Engineer: The target is a LytTr DNA-binding domain-containing protein from Spirosomataceae.

Its sequence is: MKTKPKIIDSVKPELLNQLEAVSNYTYLTYTDGSRQLSSYSLKVFAEIFTPKDFIRINRSLLVNRSFVKKYIKAGGKEYLQLKNDQTFIIPRRKTESLKLDFPSIFNN

The starting minibinder is: GLKEIRKAIAKILKEARRVLKKKGKKAAIKYYGKGQRRLAKAMKKAKKKGEKLPSPEEIDEVLNEGFEIFKKILNQ

Analyst: Every structure and effect here comes from a computed prediction, with nothing measured in a lab.

Engineer: Is the binder mutation Met43→Val an upgrade over the starting design for binding?

Analyst: No, it's a predicted downgrade. Met43, in the binder's second helix, rests against the target's Tyr25, and valine keeps that contact. Elsewhere, binder Ile59 picks up Tyr25, but contacts with target Ser34 and Ile7 disappear. The shorter, branched side chain may change how the binder sits. The starting design remains the running best.

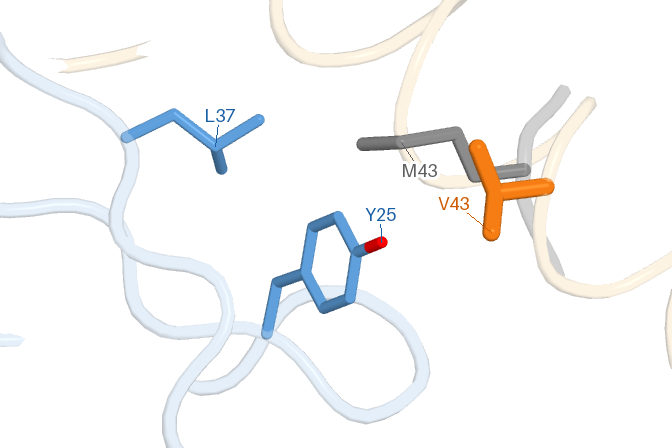
Met43→Val beside target Tyr25 and Leu37, with the old side chain gray, the new one orange and target residues blue. Here and below, any dashes link polar atoms that lie close in one sampled model; the text goes by what most predictions agree on, which may be fewer bonds.

Engineer: How does Asn64→Phe look for binding?

Analyst: Unremarkable, with predicted binding about unchanged. Asn64, in the binder's third helix, touches target Ile7 and hydrogen-bonds to target Gln36. Phenylalanine gives up that bond, keeps Ile7 and reaches target Ser10, while binder Glu61 gains a salt bridge to target Lys6. The gains and losses plausibly cancel.

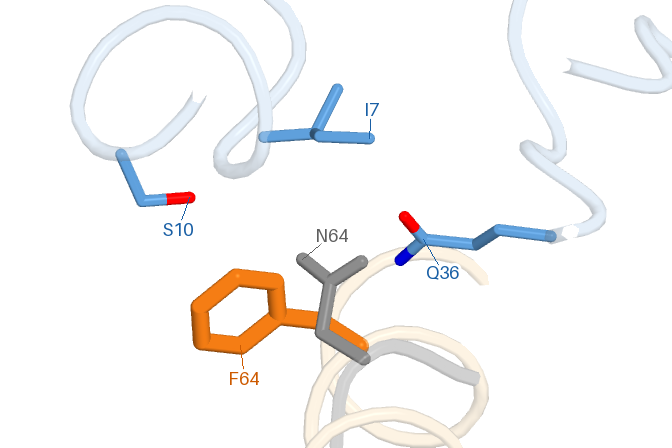
Asn64→Phe with target Ile7, Ser10 and Gln36.

Engineer: Does Ile59→Asn leave binding unchanged?

Analyst: Yes, essentially unchanged in the prediction. Isoleucine on the third helix lies against target Ser39. Asparagine preserves that contact and also meets target Tyr25, forming a hydrogen bond. The new bond may only repay the cost of taking a polar amide out of water.

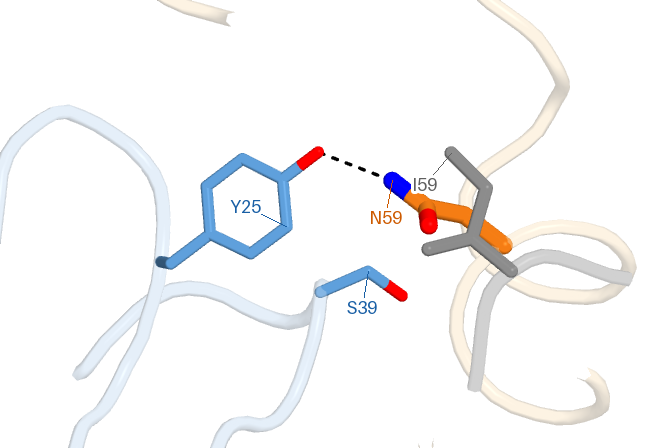
Ile59→Asn with target Tyr25 and Ser39.

Engineer: What does Arg37→Tyr do to the strength of the complex?

Analyst: Nothing notable, as modelled. Arginine on the second helix forms a salt bridge with target Glu20 and lies across target Val22 and Tyr27, all on strands. Tyrosine retains only the Val22 contact, which suggests that the salt bridge contributes little overall.

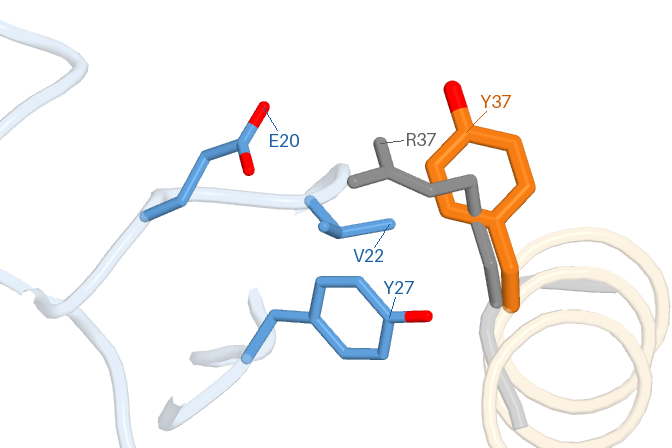
Arg37→Tyr with target Glu20, Val22 and Tyr27.

Engineer: In which direction does Phe67→His push binding?

Analyst: Downward, by prediction. The phenylalanine ring on the third helix nestles against target Tyr30, Ser34 and Gln36. Histidine keeps only Gln36 of these and adds a hydrogen bond to the backbone of target Arg35. A more polar ring seems a poorer match for this patch, even with that bond.

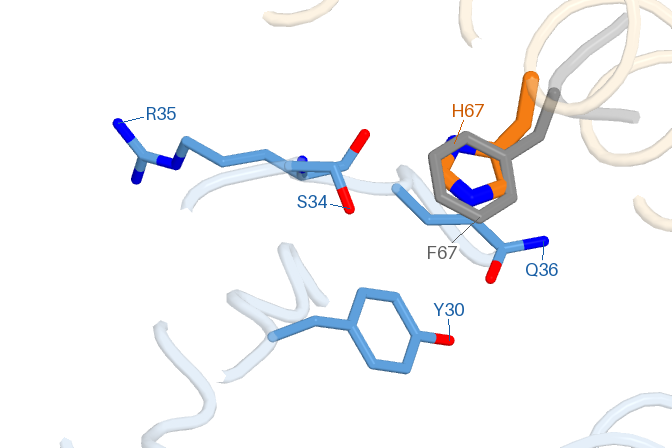
Phe67→His with target Tyr30, Ser34, Arg35 and Gln36.

Engineer: Should I expect Glu57→Asp to leave binding to the target intact, or change it?

Analyst: Expect it to stay intact. Glutamate on the third helix only grazes target Tyr40. Aspartate contacts target Tyr40 and Lys6, hydrogen-bonding to the tyrosine and to the lysine's backbone. However, the backbones of binder Gly33 and Asp60 lose their hydrogen bonds to the target, perhaps offsetting the gain.

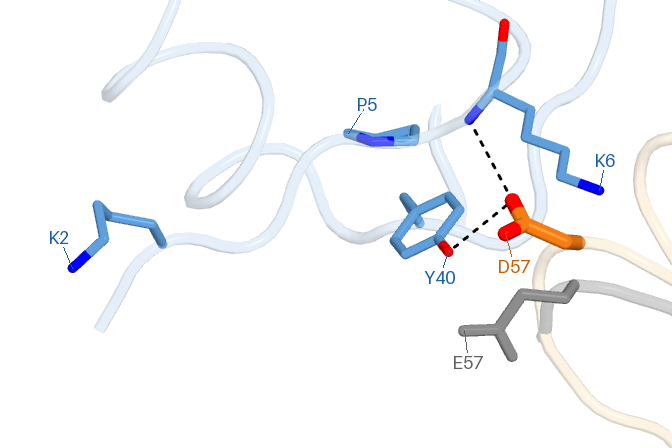
Glu57→Asp with target Lys2, Pro5, Lys6 and Tyr40.

Engineer: Is Phe67→Leu an upgrade over the running best for binding?

Analyst: No, it's a predicted sideways move. Leucine holds on to target Gln36 but loses Tyr30 and Ser34. Histidine loses those same contacts and fares worse, so hydrophobic character may matter more here than the full reach of the ring.

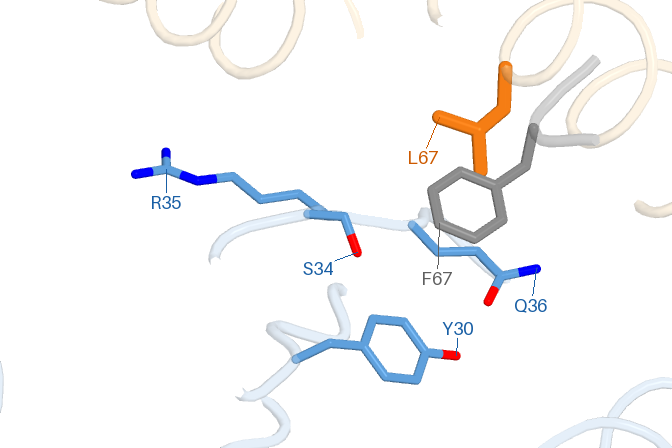
Phe67→Leu with target Tyr30, Ser34, Arg35 and Gln36.

Engineer: How does binding look for the Arg37→Lys mutant?

Analyst: Unremarkable, with computed binding about level. Lysine reproduces arginine's salt bridge to target Glu20 and its contacts with Val22 and Tyr27. That fits their shared chemistry, a positive charge at the end of a long, flexible stalk.

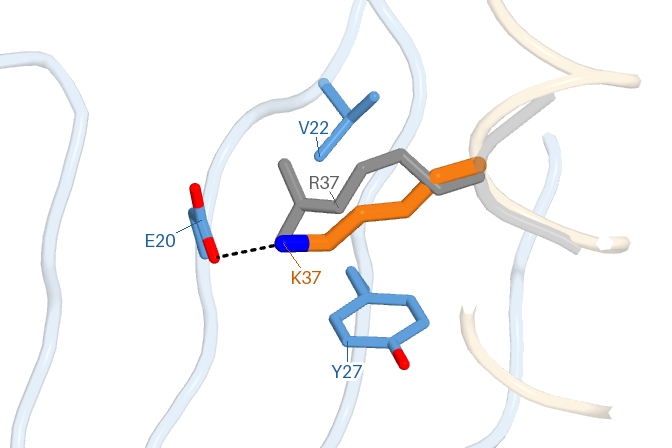
Arg37→Lys with target Glu20, Val22 and Tyr27.

Engineer: Does reversing the charge, Arg37→Glu, leave binding unchanged?

Analyst: Yes, it's predicted to be much the same. Glutamate loses target Glu20 and Val22, keeping only Tyr27. Meanwhile the binder's Gln36 gains hydrogen bonds to the backbone of target Arg35 and Leu37. Those may compensate, though the tyrosine mutant also suggests that this position needs no positive charge.

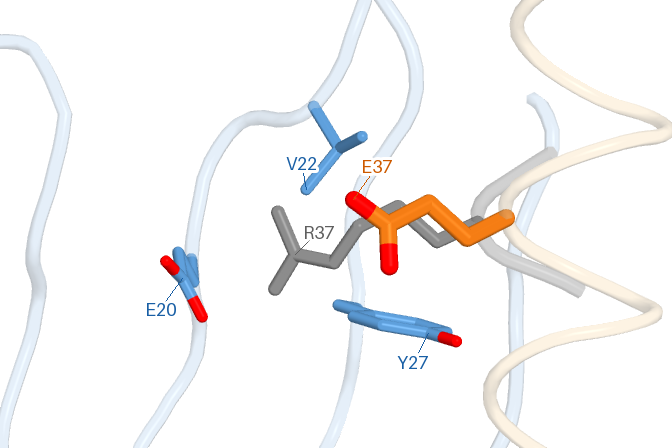
Arg37→Glu with target Glu20, Val22 and Tyr27.

Engineer: What does Asp60→Leu do to the strength of the complex?

Analyst: It weakens it greatly in the prediction. Aspartate on the third helix hydrogen-bonds to target Ser38 and Ser39, including the Ser39 backbone, and sits against Tyr40. The mutant can't be placed reliably, so its contacts are unknown. Leucine's side chain cannot accept hydrogen bonds, so it probably removes a polar anchor.

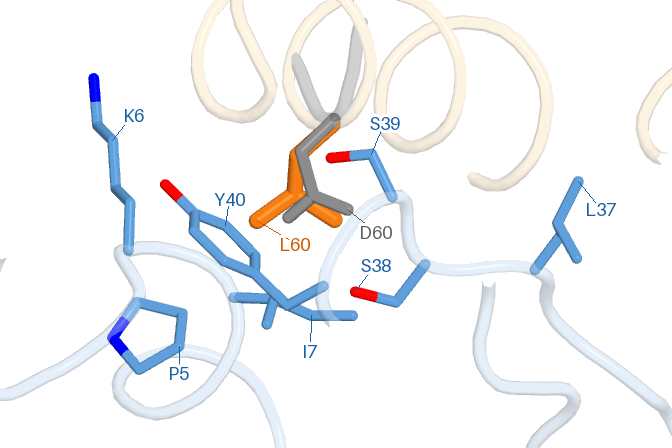
Asp60→Leu overlaid on the running best's pose, with target Ile7, Ser38, Ser39 and Tyr40.

Engineer: In which direction does Leu63→Ser push binding?

Analyst: Downward, as computed. Leucine on the third helix presses against target Leu37 and Ser38. Serine replaces that packing with a hydrogen bond to the Leu37 backbone. A small hydroxyl apparently cannot make up for lost hydrophobic cover over this strand.

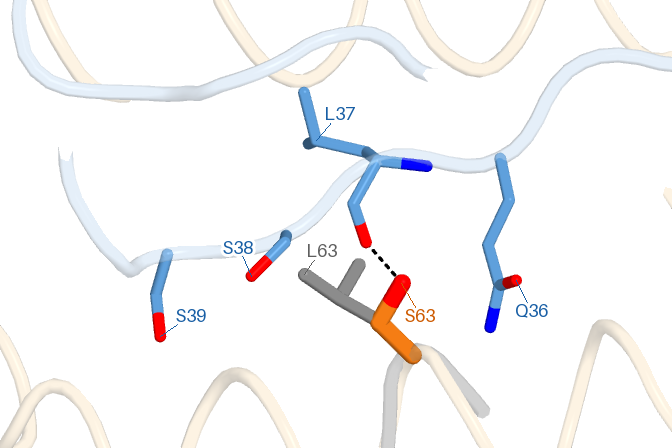
Leu63→Ser with target Gln36, Leu37, Ser38 and Ser39.

Engineer: Should I expect Gly33→Val to leave binding intact, or change it?

Analyst: Expect a large change, for the worse. Glycine on the second helix hydrogen-bonds through its backbone to target Tyr27. With valine, no trustworthy arrangement of the complex emerges. My inference is that a branched side chain crowds a spot where the helix must come very close to the target.

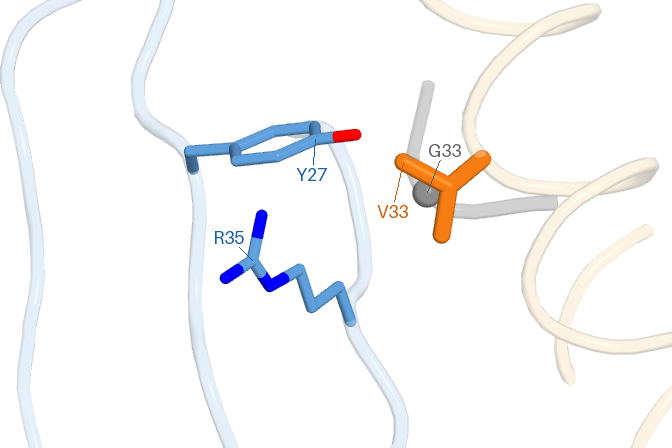
Gly33→Val with target Tyr27 and Arg35.

Engineer: Is Asp60→Asn an upgrade over the running best?

Analyst: No, it's a steep downgrade in predicted binding, and the binder's placement becomes too uncertain to read contacts from. Asparagine is nearly aspartate's size, but it is neutral and swaps an acceptor oxygen for a donor group. Target Ser38 and Ser39 therefore seem to favor a carboxylate.

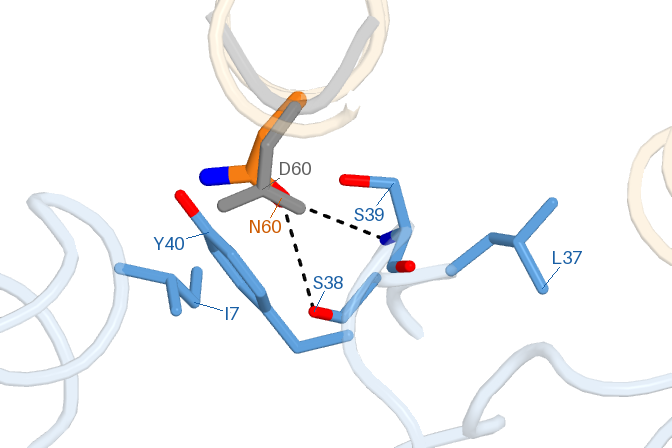
Asp60→Asn with target Ile7, Ser38, Ser39 and Tyr40.

Engineer: How does Asp60→Thr look for binding?

Analyst: Poor; modelled binding deteriorates sharply, again without a dependable pose. Threonine offers a hydroxyl but is short, branched and uncharged, so it probably cannot rebuild aspartate's bonds to the target's serines.

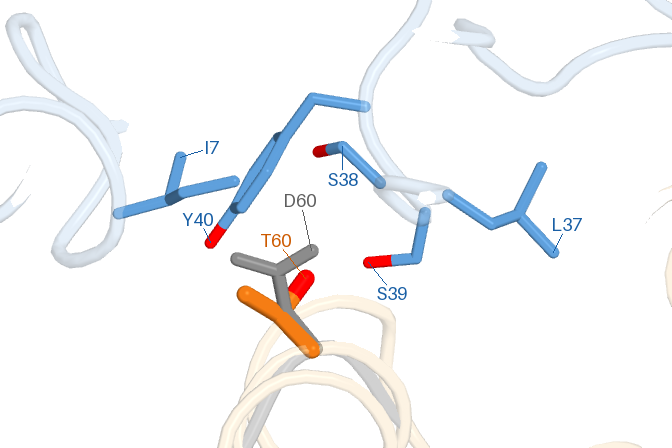
Asp60→Thr overlaid on the running best's pose, with target Ile7, Ser38, Ser39 and Tyr40.

Engineer: Does Glu57→Lys leave binding unchanged?

Analyst: No, predicted binding goes down. Lysine, like glutamate, merely brushes target Tyr40, so its own contacts don't explain the drop. Elsewhere, packing against target Ile7, Ser34 and Ser38 is lost. Repulsion from nearby target lysines is possible, and would fit aspartate being tolerated. The running best is still the starting design.

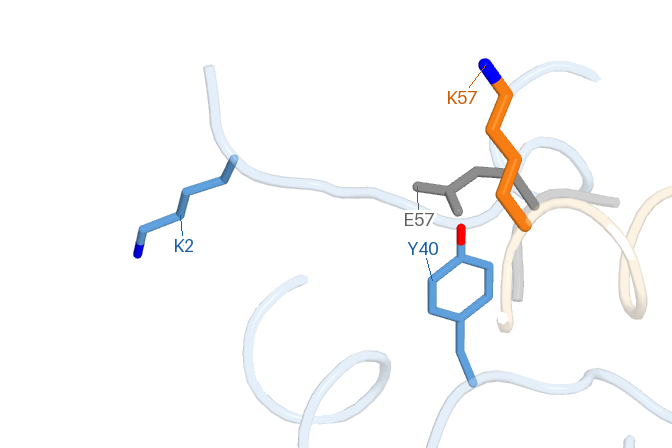
Glu57→Lys with target Lys2 and Tyr40.

Engineer: What does Asn64→Ile do to the strength of the complex?

Analyst: It's predicted to strengthen it, and this mutant becomes the running best. Isoleucine drops the hydrogen bond to target Gln36, keeps Ile7 and adds Lys6, on the helix near the target's N terminus. Since phenylalanine brings no gain, a compact aliphatic shape may matter beyond hydrophobicity alone.

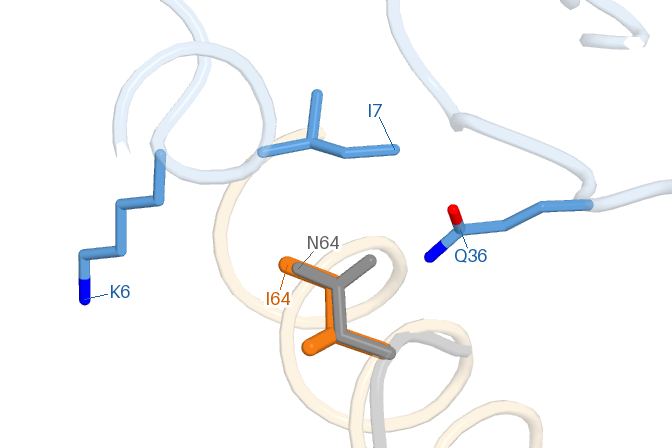
Asn64→Ile with target Lys6, Ile7 and Gln36.

Engineer: With Ile64 carried forward, in which direction does Asp60→Glu push binding?

Analyst: Upward, by prediction. Glutamate keeps aspartate's hydrogen bonds to target Ser38 and the Ser39 backbone, along with the Tyr40 contact. Its side chain bonds to Ser39 in place of its own backbone, and it newly reaches target Ile7, touching it and bonding to its backbone. The extra methylene seems to let the carboxylate bridge both target segments. Glu60 joins Ile64 in the running best.

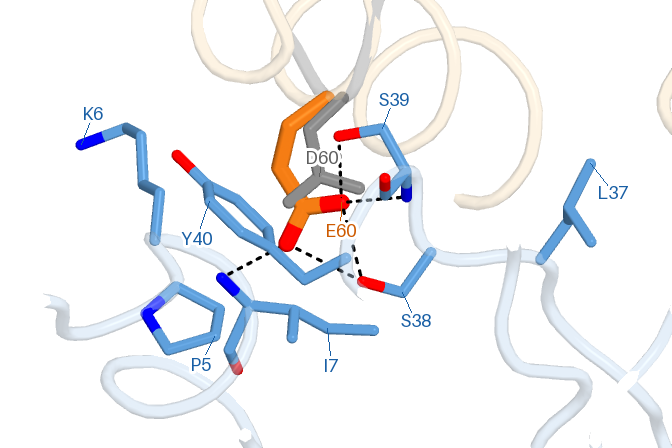
Asp60→Glu with target Ile7, Ser38, Ser39 and Tyr40.

Engineer: Should I expect Pro56→Lys to leave that design's binding intact, or change it?

Analyst: Expect it to change, much for the worse. Proline, early in the third helix, leans on target Tyr40 while its backbone hydrogen-bonds to target Ser39. The lysine mutant has no reliable docking to inspect. Proline's rigid ring may both fit the tyrosine and hold the start of the helix in shape.

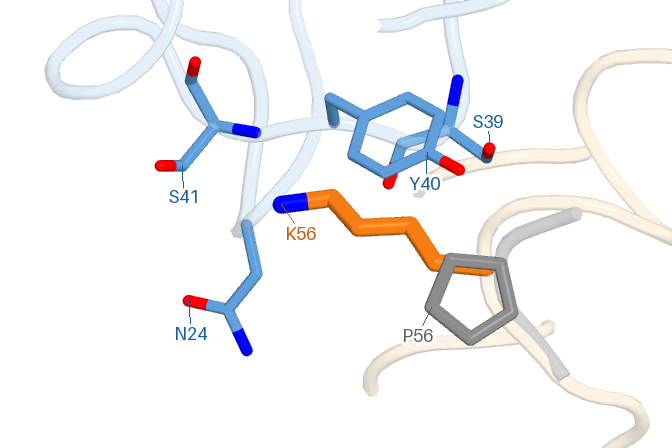
Pro56→Lys overlaid on the running best's pose, with target Asn24, Ser39, Tyr40 and Ser41.

Engineer: Is Arg37→Tyr an upgrade over the running best, now that it carries Glu60 and Ile64?

Analyst: No, it's a sideways move for predicted binding. Tyrosine loses the salt bridge to target Glu20 but here touches both Val22 and Tyr27, while binder Ala40 slips off target Tyr25. The salt bridge again appears dispensable, and the running best keeps Arg37.

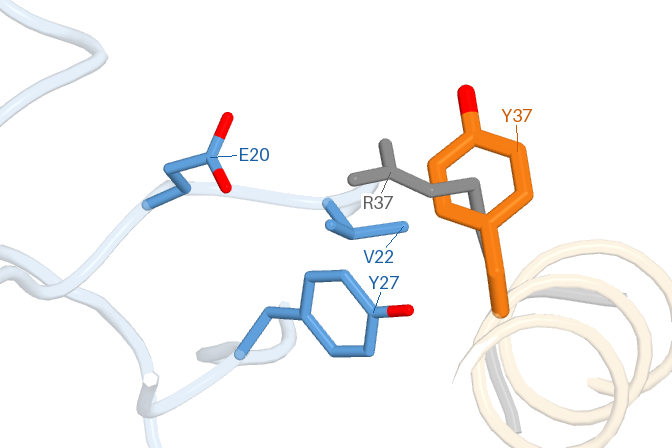
Arg37→Tyr with target Glu20, Val22 and Tyr27.

Engineer: Which design is best overall?

Analyst: The one combining Asn64→Ile and Asp60→Glu, which is predicted to bind far better than the start and has a confidently modelled interface.

Its sequence is: GLKEIRKAIAKILKEARRVLKKKGKKAAIKYYGKGQRRLAKAMKKAKKKGEKLPSPEEIEEVLIEGFEIFKKILNQ

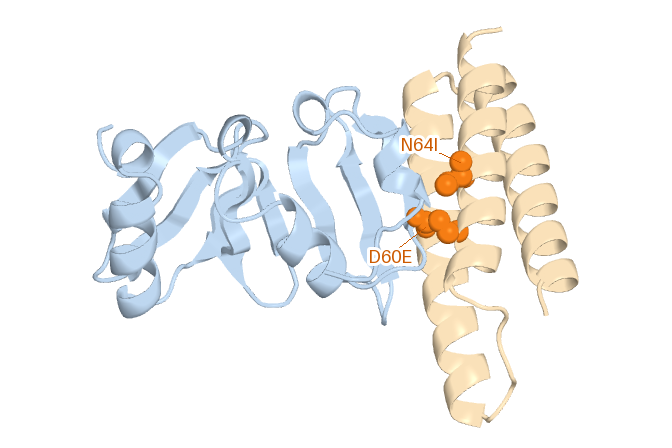
The whole final complex, with the target pale blue, the binder pale orange and the side chains from Asp60→Glu and Asn64→Ile as orange spheres.

Engineer: So what does this target want from a binder?

Analyst: The predictions favor a carboxylate at binder position 60, facing target Ser38 and Ser39, preferably glutamate, which also reaches target Ile7 when Ile64 is present. Around it they favor nonpolar side chains: isoleucine at 64 against target Lys6 and Ile7, leucine at 63 over target Leu37, phenylalanine or leucine at 67 by target Gln36, and methionine at 43 on target Tyr25. They also favor keeping binder Gly33 and Pro56, though each is compared with only one substitute.

Binder position 37 tolerates positive, negative and aromatic side chains, and 59 accepts asparagine. The changes to avoid most are leucine, asparagine or threonine at 60, valine at 33 and lysine at 56, followed by valine at 43, lysine at 57, and trading hydrophobic packing for a hydrogen bond at 63 or 67.